# Fitting an antibody to a mixed helix-and-loop surface

How can a binder bury nonpolar side chains without stranding the charged and polar groups beside them? This site poses that problem, with leucines and aromatic rings lying among acids, bases and amides on helices and loops. The target is putative 2'-deoxynucleoside 5'-phosphate N-hydrolase 1 from Methanococcoides burtonii, and the binder is an antibody Fv.

Target sequence: MKVFLSGSIRGGRQMLPTYQFICRFLRNKGHEVLSWHVADSEVEGKESLLTETQIYERDMSFLQDSECMIAEVSMPSIGVGYEVCSAIKKGIPVMCVHMPDSNVSAMLLGNTYADISVRLWG

Starting design: VH: QVQLVQSGAEVKKPGASVKVSCKASGYTFTKYAMHWVRQAPGQGLEWVGWILPEKGDTFYAQKFRGRVTMTRDTSISTAYMELSRLRSDDTAVYYCARIEKTDDAVPADYWGRGTLVTVSS VL: QAVLTQPPSVSGAPGQRVTISCTGSSSYFGPGNPVHWYQQLPGTAPKLLIYGNNKRPSGVPDRFSGSKSGTSASLAITGLQAEDEADYYCQSISARDYVHVFGGGTQLTVL

Binder residues are marked heavy or light, and all others belong to the target. Numbering runs sequentially along each chain and follows no antibody scheme. Every structure and binding change here is computed, and none is measured.

## The CDR3 loops and the light-chain edge

Trial 1. What is the expected effect of heavy D104E on binding?

Prediction: Little or none. This CDR-H3 position only grazes T51 with either acid, so the extra length finds no new partner. The starting design remains the running best.

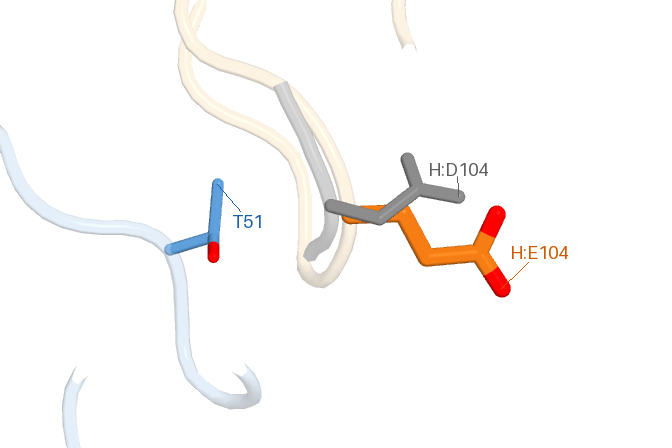
Heavy D104E beside T51, with the old side chain gray, the new one orange and the target blue. Throughout, dashed lines are the polar contacts of just the one model drawn; the text goes by what most predictions agree on, which may be fewer bonds.

Trial 2. What would you expect from light Y98E?

Prediction: Roughly unchanged binding, so the tyrosine stays. In CDR-L3 it lies against K46 and L50. Glutamate gives up L50, touches W36 and forms a salt bridge with K46, but also sits near the like-charged D40. The gains and costs may cancel.

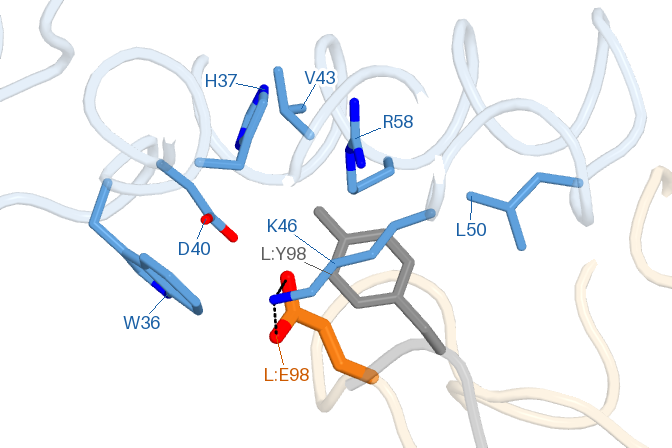
Light Y98E among W36, D40, K46 and L50.

Trial 3. Is heavy K101Y likely to gain or lose affinity?

Prediction: Likely neither, and the lysine stays. This CDR-H3 residue hydrogen-bonds to the backbones of S48 and L50 and forms a salt bridge with E52. Tyrosine loses the S48 bond but still rests on S48 and bonds to the L50 backbone and E52, which may be enough to compensate.

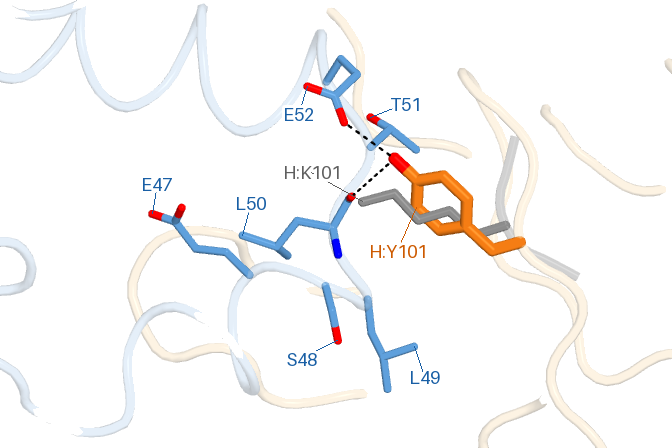
Heavy K101Y beside the target stretch from E47 to E52.

Trial 4. Does light G32P/I93T/A95L raise, lower or preserve binding?

Prediction: It lowers modelled binding sharply, and the set is dropped. In CDR-L1, proline trades glycine's backbone bond to T51 for one to Q54 and touches T53 and E57. In CDR-L3, light T93 lacks the earlier backbone bond to Q54, while light L95 adds Q54 contact but loses its backbone bond to R58. Heavy A33 and heavy L52 also leave L49, suggesting a shifted fit, though no single substitution can be blamed.

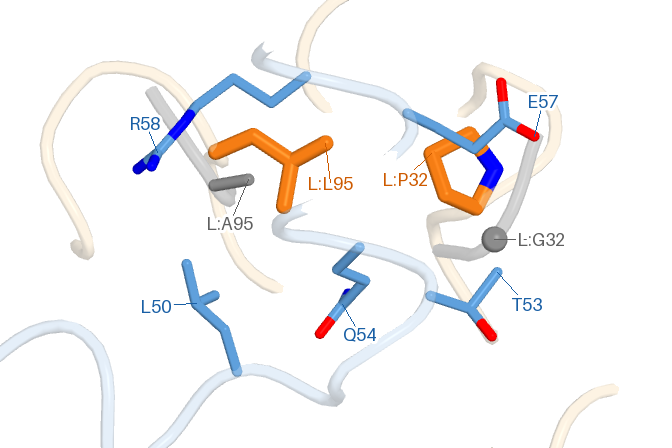
Light G32P/A95L with L50, T53, Q54, E57 and R58.

Trial 5. How is heavy D104E together with light I93T/H100N expected to affect binding?

Prediction: It is expected to enhance binding, and this becomes the running best. Heavy E104 still only skims T51, light T93 keeps the backbone bond to Q54, and light N100 loses the histidine's faint contact with L49. Nearby, light Y98 gains contact with W36 and a hydrogen bond to R58. The benefit may come indirectly from CDR-L3 settling differently, but it cannot be assigned to one substitution.

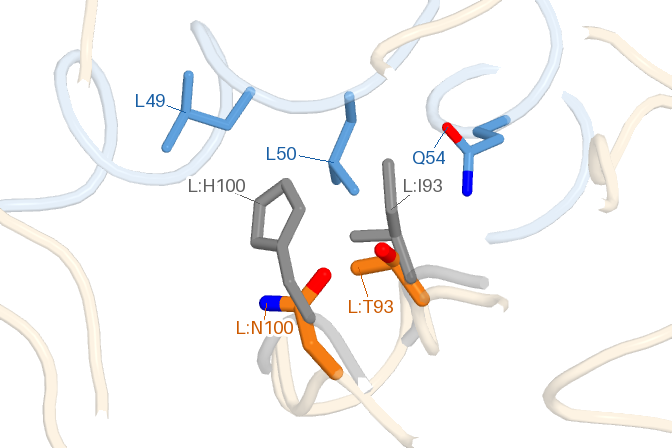
Light I93T/H100N with L49, L50 and Q54.

## The heavy chain around L49

Trial 6. What would you expect if heavy L52Q were applied?

Prediction: Probably weaker binding, so the leucine stays. In CDR-H2 it rests on G45 and L49. Glutamine keeps both contacts and adds hydrogen bonds to S48 and the G45 backbone. Those bonds may not repay the cost of stripping water from an amide beside the nonpolar L49.

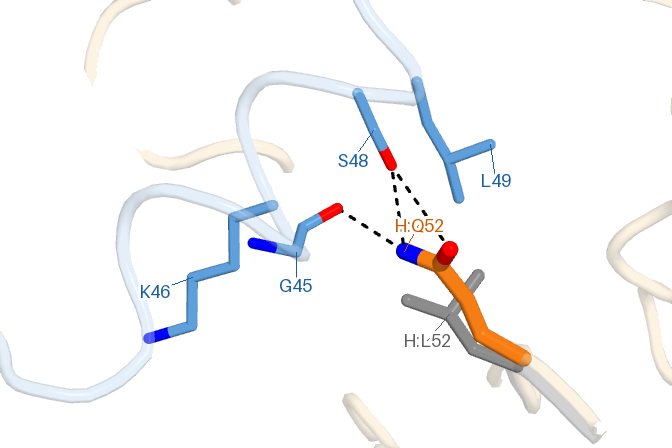
Heavy L52Q with G45, K46, S48 and L49.

Trial 7. Is the heavy K101Q variant likely to gain or lose affinity?

Prediction: Likely to lose it, so it is not kept. Glutamine touches L49 but gives up the lysine's contact with S48 and its bonds to the S48 and L50 backbones. Since tyrosine is tolerated in trial 3, reaching this backbone seems to matter more than carrying a positive charge.

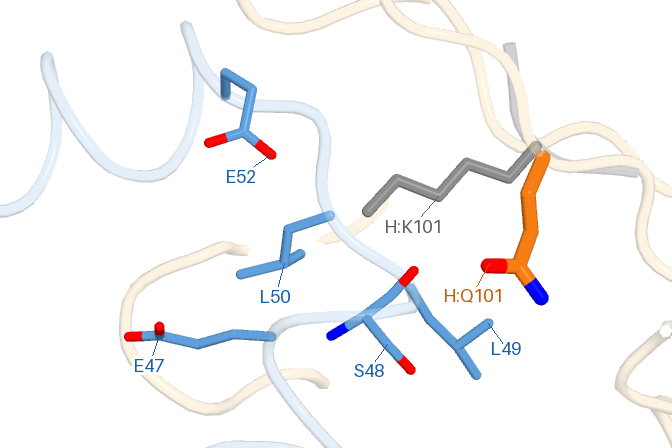
Heavy K101Q with E47, S48, L49, L50 and E52.

Trial 8. Does heavy W50S raise, lower or preserve binding?

Prediction: It greatly lowers computed binding, and the tryptophan stays. The broad CDR-H2 ring covers K46 and L49, whereas serine hardly reaches L49. Heavy A33 and heavy I99 lose L49 too, although heavy F59 picks it up. The tryptophan appears to support the whole pocket around this leucine.

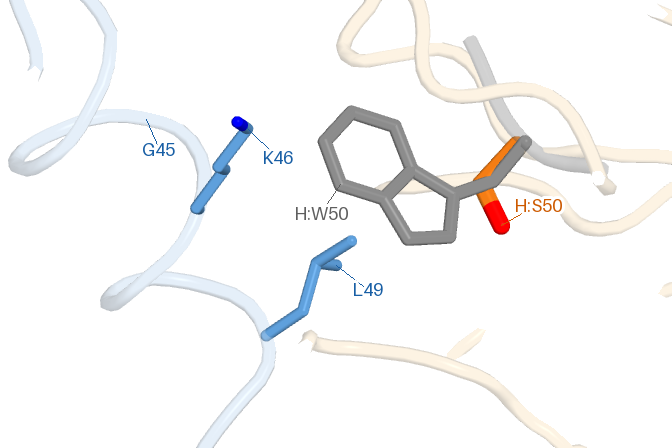
Heavy W50S with G45, K46 and L49.

Trial 9. What effect should heavy I99V have on binding?

Prediction: It is expected to diminish binding slightly and is set aside. The CDR-H3 isoleucine presses against L49, while valine, one carbon smaller, only brushes it. A small gap in the pocket would explain a small loss.

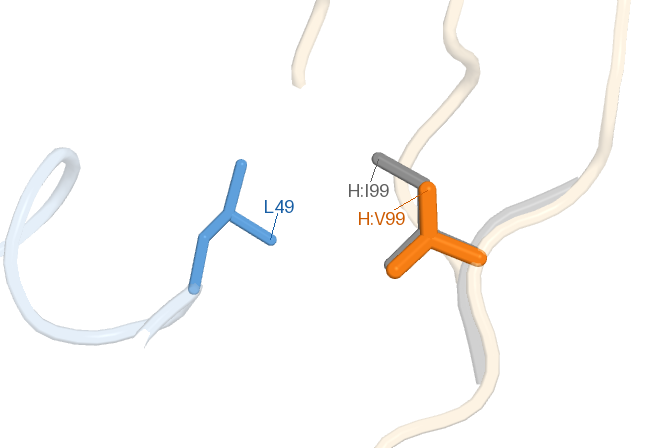
Heavy I99V beside L49.

## The loops facing S48 to E57

Trial 10. What would you expect on introducing light G32T?

Prediction: Binding should stay about the same, so the glycine remains. It makes only glancing contacts from CDR-L1, whereas threonine meets T53 and hydrogen-bonds to E57. However, light P31 loses E57 and light A95 loses its backbone bond to R58, which may offset the gain.

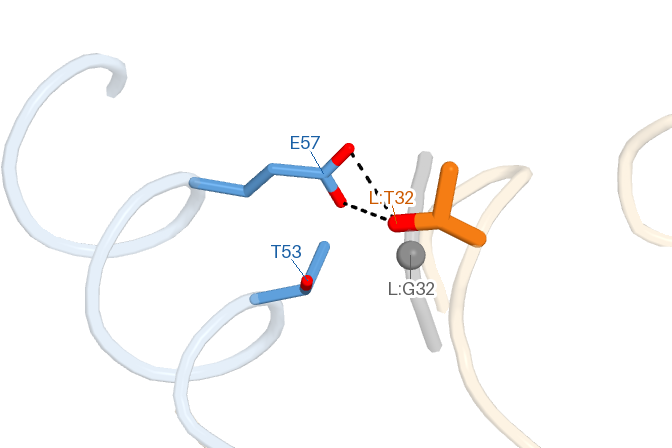
Light G32T with T53 and E57.

Trial 11. Is affinity likely to rise or fall with heavy V106W?

Prediction: Likely to fall steeply, and the valine stays. It sits against L49 and L50 from CDR-H3. Tryptophan spreads from S48 to T51 and bonds to the L50 backbone, but heavy K101 loses its own bonds to S48 and L50. The bulky ring seems to gain its contacts by displacing a useful neighbour.

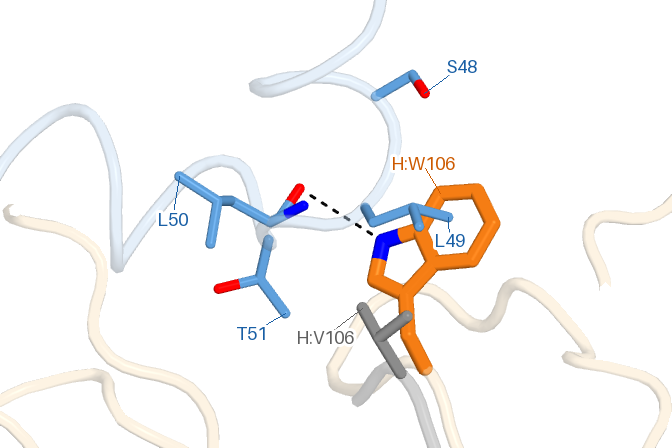
Heavy V106W with S48, L49, L50 and T51.

Trial 12. Does light N33D raise, lower or preserve binding?

Prediction: It raises predicted binding slightly and joins the running best. In CDR-L1, aspartate keeps the hydrogen bond to Q54 but no longer lies snugly against it. Light T93 gains L50 and light Y98 gains E47, while light P31 loses E57. A charged acceptor may suit the Q54 amide better, or the gain may lie in those neighbouring shifts.

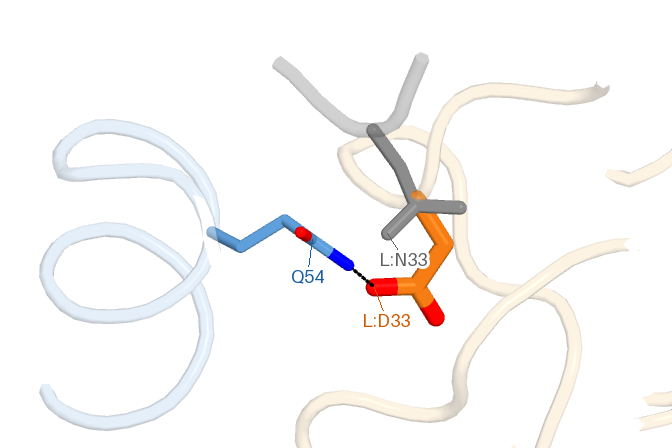
Light N33D beside Q54.

## The pocket and its outskirts

Trial 13. What is the expected effect of the reversal heavy E104D?

Prediction: Essentially none, so the glutamate is carried forward. Either acid makes only marginal contact with T51. This agrees with trial 1 and suggests that the gain in trial 5 comes from one or both light-chain substitutions.

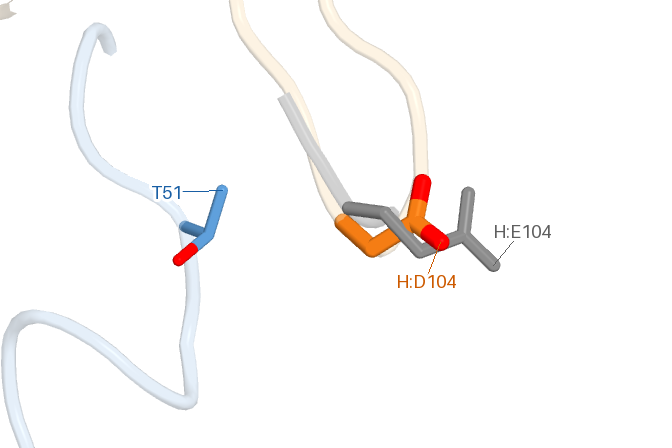
Heavy E104D beside T51.

Trial 14. What would you expect from heavy I99V now that light D33 is present?

Prediction: Weaker binding, probably, and the isoleucine stays. Valine again falls short of firm contact with L49. This time heavy K101 also stops resting on S48, and light Y98 leaves W36 and E47, which may explain why the loss is plainer than in trial 9.

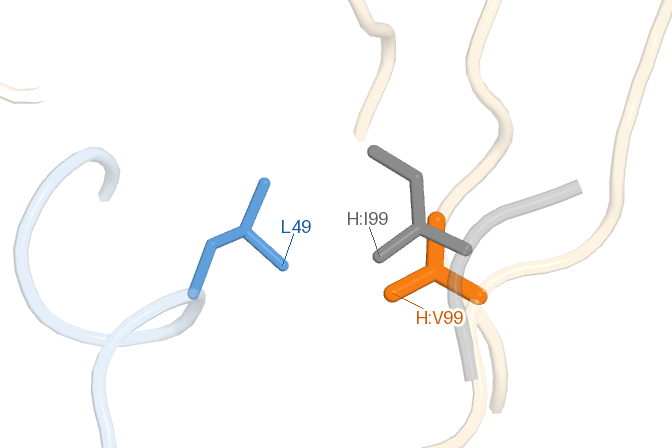
Heavy I99V beside L49.

Trial 15. Is heavy F59D/I99F with light D33L likely to gain or lose affinity?

Prediction: Likely to lose a great deal, and all three are discarded. Beforehand, heavy F59 in CDR-H2 leans on K46, heavy I99 touches L49 and light D33 bonds to Q54. The variant cannot be placed reliably on the target, so no new contacts explain the result. Losing the ring beside K46, crowding L49 and removing the acceptor for Q54 are all possible causes.

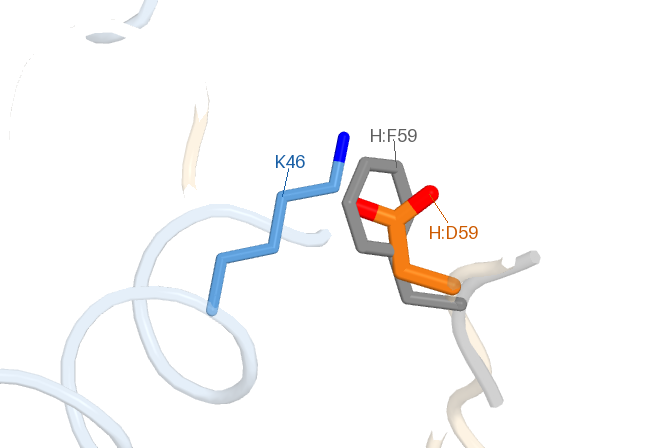
Heavy F59D beside K46.

Trial 16. Does heavy D103E raise, lower or preserve binding?

Prediction: It preserves modelled binding, and the running best is unchanged. Both acids sit at the fringe of CDR-H3, scarcely reaching T51, so length appears to matter little here.

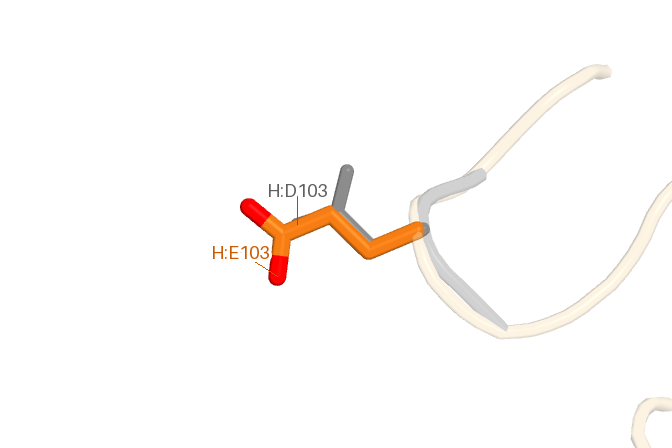
Heavy D103E, with no target residue near enough to be drawn.

Trial 17. How should light D97T affect binding?

Prediction: It is expected to enhance binding slightly and is carried forward. The CDR-L3 aspartate only grazes W36, and threonine has no lasting target contact, so direct contacts do not explain the gain. The effect may be indirect, as light Y98 gains a hydrogen bond to E47 and heavy W50 regains G45.

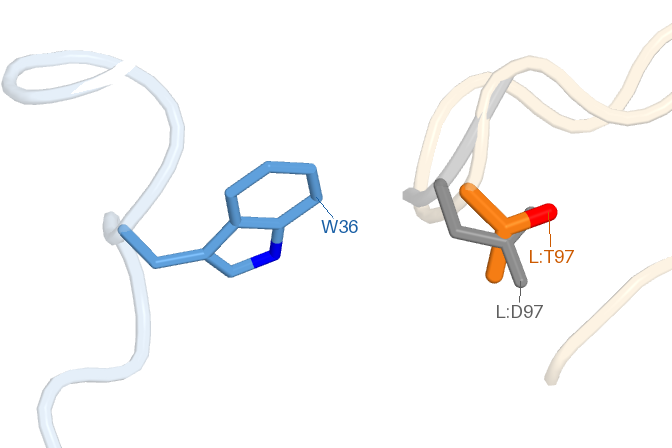
Light D97T beside W36.

## The whole interface

The overall best design carries heavy D104E and light N33D/I93T/D97T/H100N. It is predicted to bind far better than the start, with a confidently modelled interface.

Final design: VH: QVQLVQSGAEVKKPGASVKVSCKASGYTFTKYAMHWVRQAPGQGLEWVGWILPEKGDTFYAQKFRGRVTMTRDTSISTAYMELSRLRSDDTAVYYCARIEKTDEAVPADYWGRGTLVTVSS VL: QAVLTQPPSVSGAPGQRVTISCTGSSSYFGPGDPVHWYQQLPGTAPKLLIYGNNKRPSGVPDRFSGSKSGTSASLAITGLQAEDEADYYCQSTSARTYVNVFGGGTQLTVL

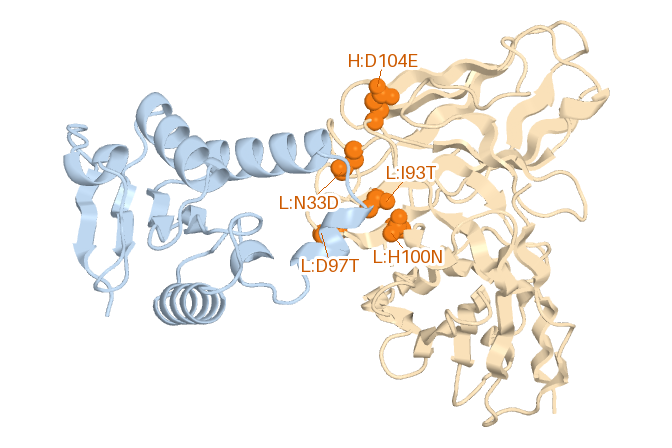
The final complex, with the target pale blue, the binder pale orange and side chains that differ from the start as orange spheres.

What does this target want from a binder?

The predictions favor a close nonpolar pocket around L49, built from heavy A33, W50, L52, I99 and V106, with heavy F59 against K46. They prefer a broad ring at heavy 50, leucine over an amide at heavy 52, isoleucine's full reach at heavy 99 and a compact side chain at heavy 106. Heavy 101 appears to need a long hydrogen-bond donor that reaches the L50 backbone.

On the light chain, they favor a more polar network. Light D33 and the light T93 backbone bond to Q54, the light A95 backbone bonds to R58, and light R96 pairs with D65. Light Y98 lies against W36, K46 and L50 while bonding to E47 and R58, though glutamate is tolerated there in the starting design. Small polar residues at light 97 and 100 accompany gains without steadily touching the target.

The predictions argue against shrinking the pocket's side chains, making its lining polar or adding bulk that displaces backbone hydrogen bonds. Extra contacts alone do not ensure better predicted binding.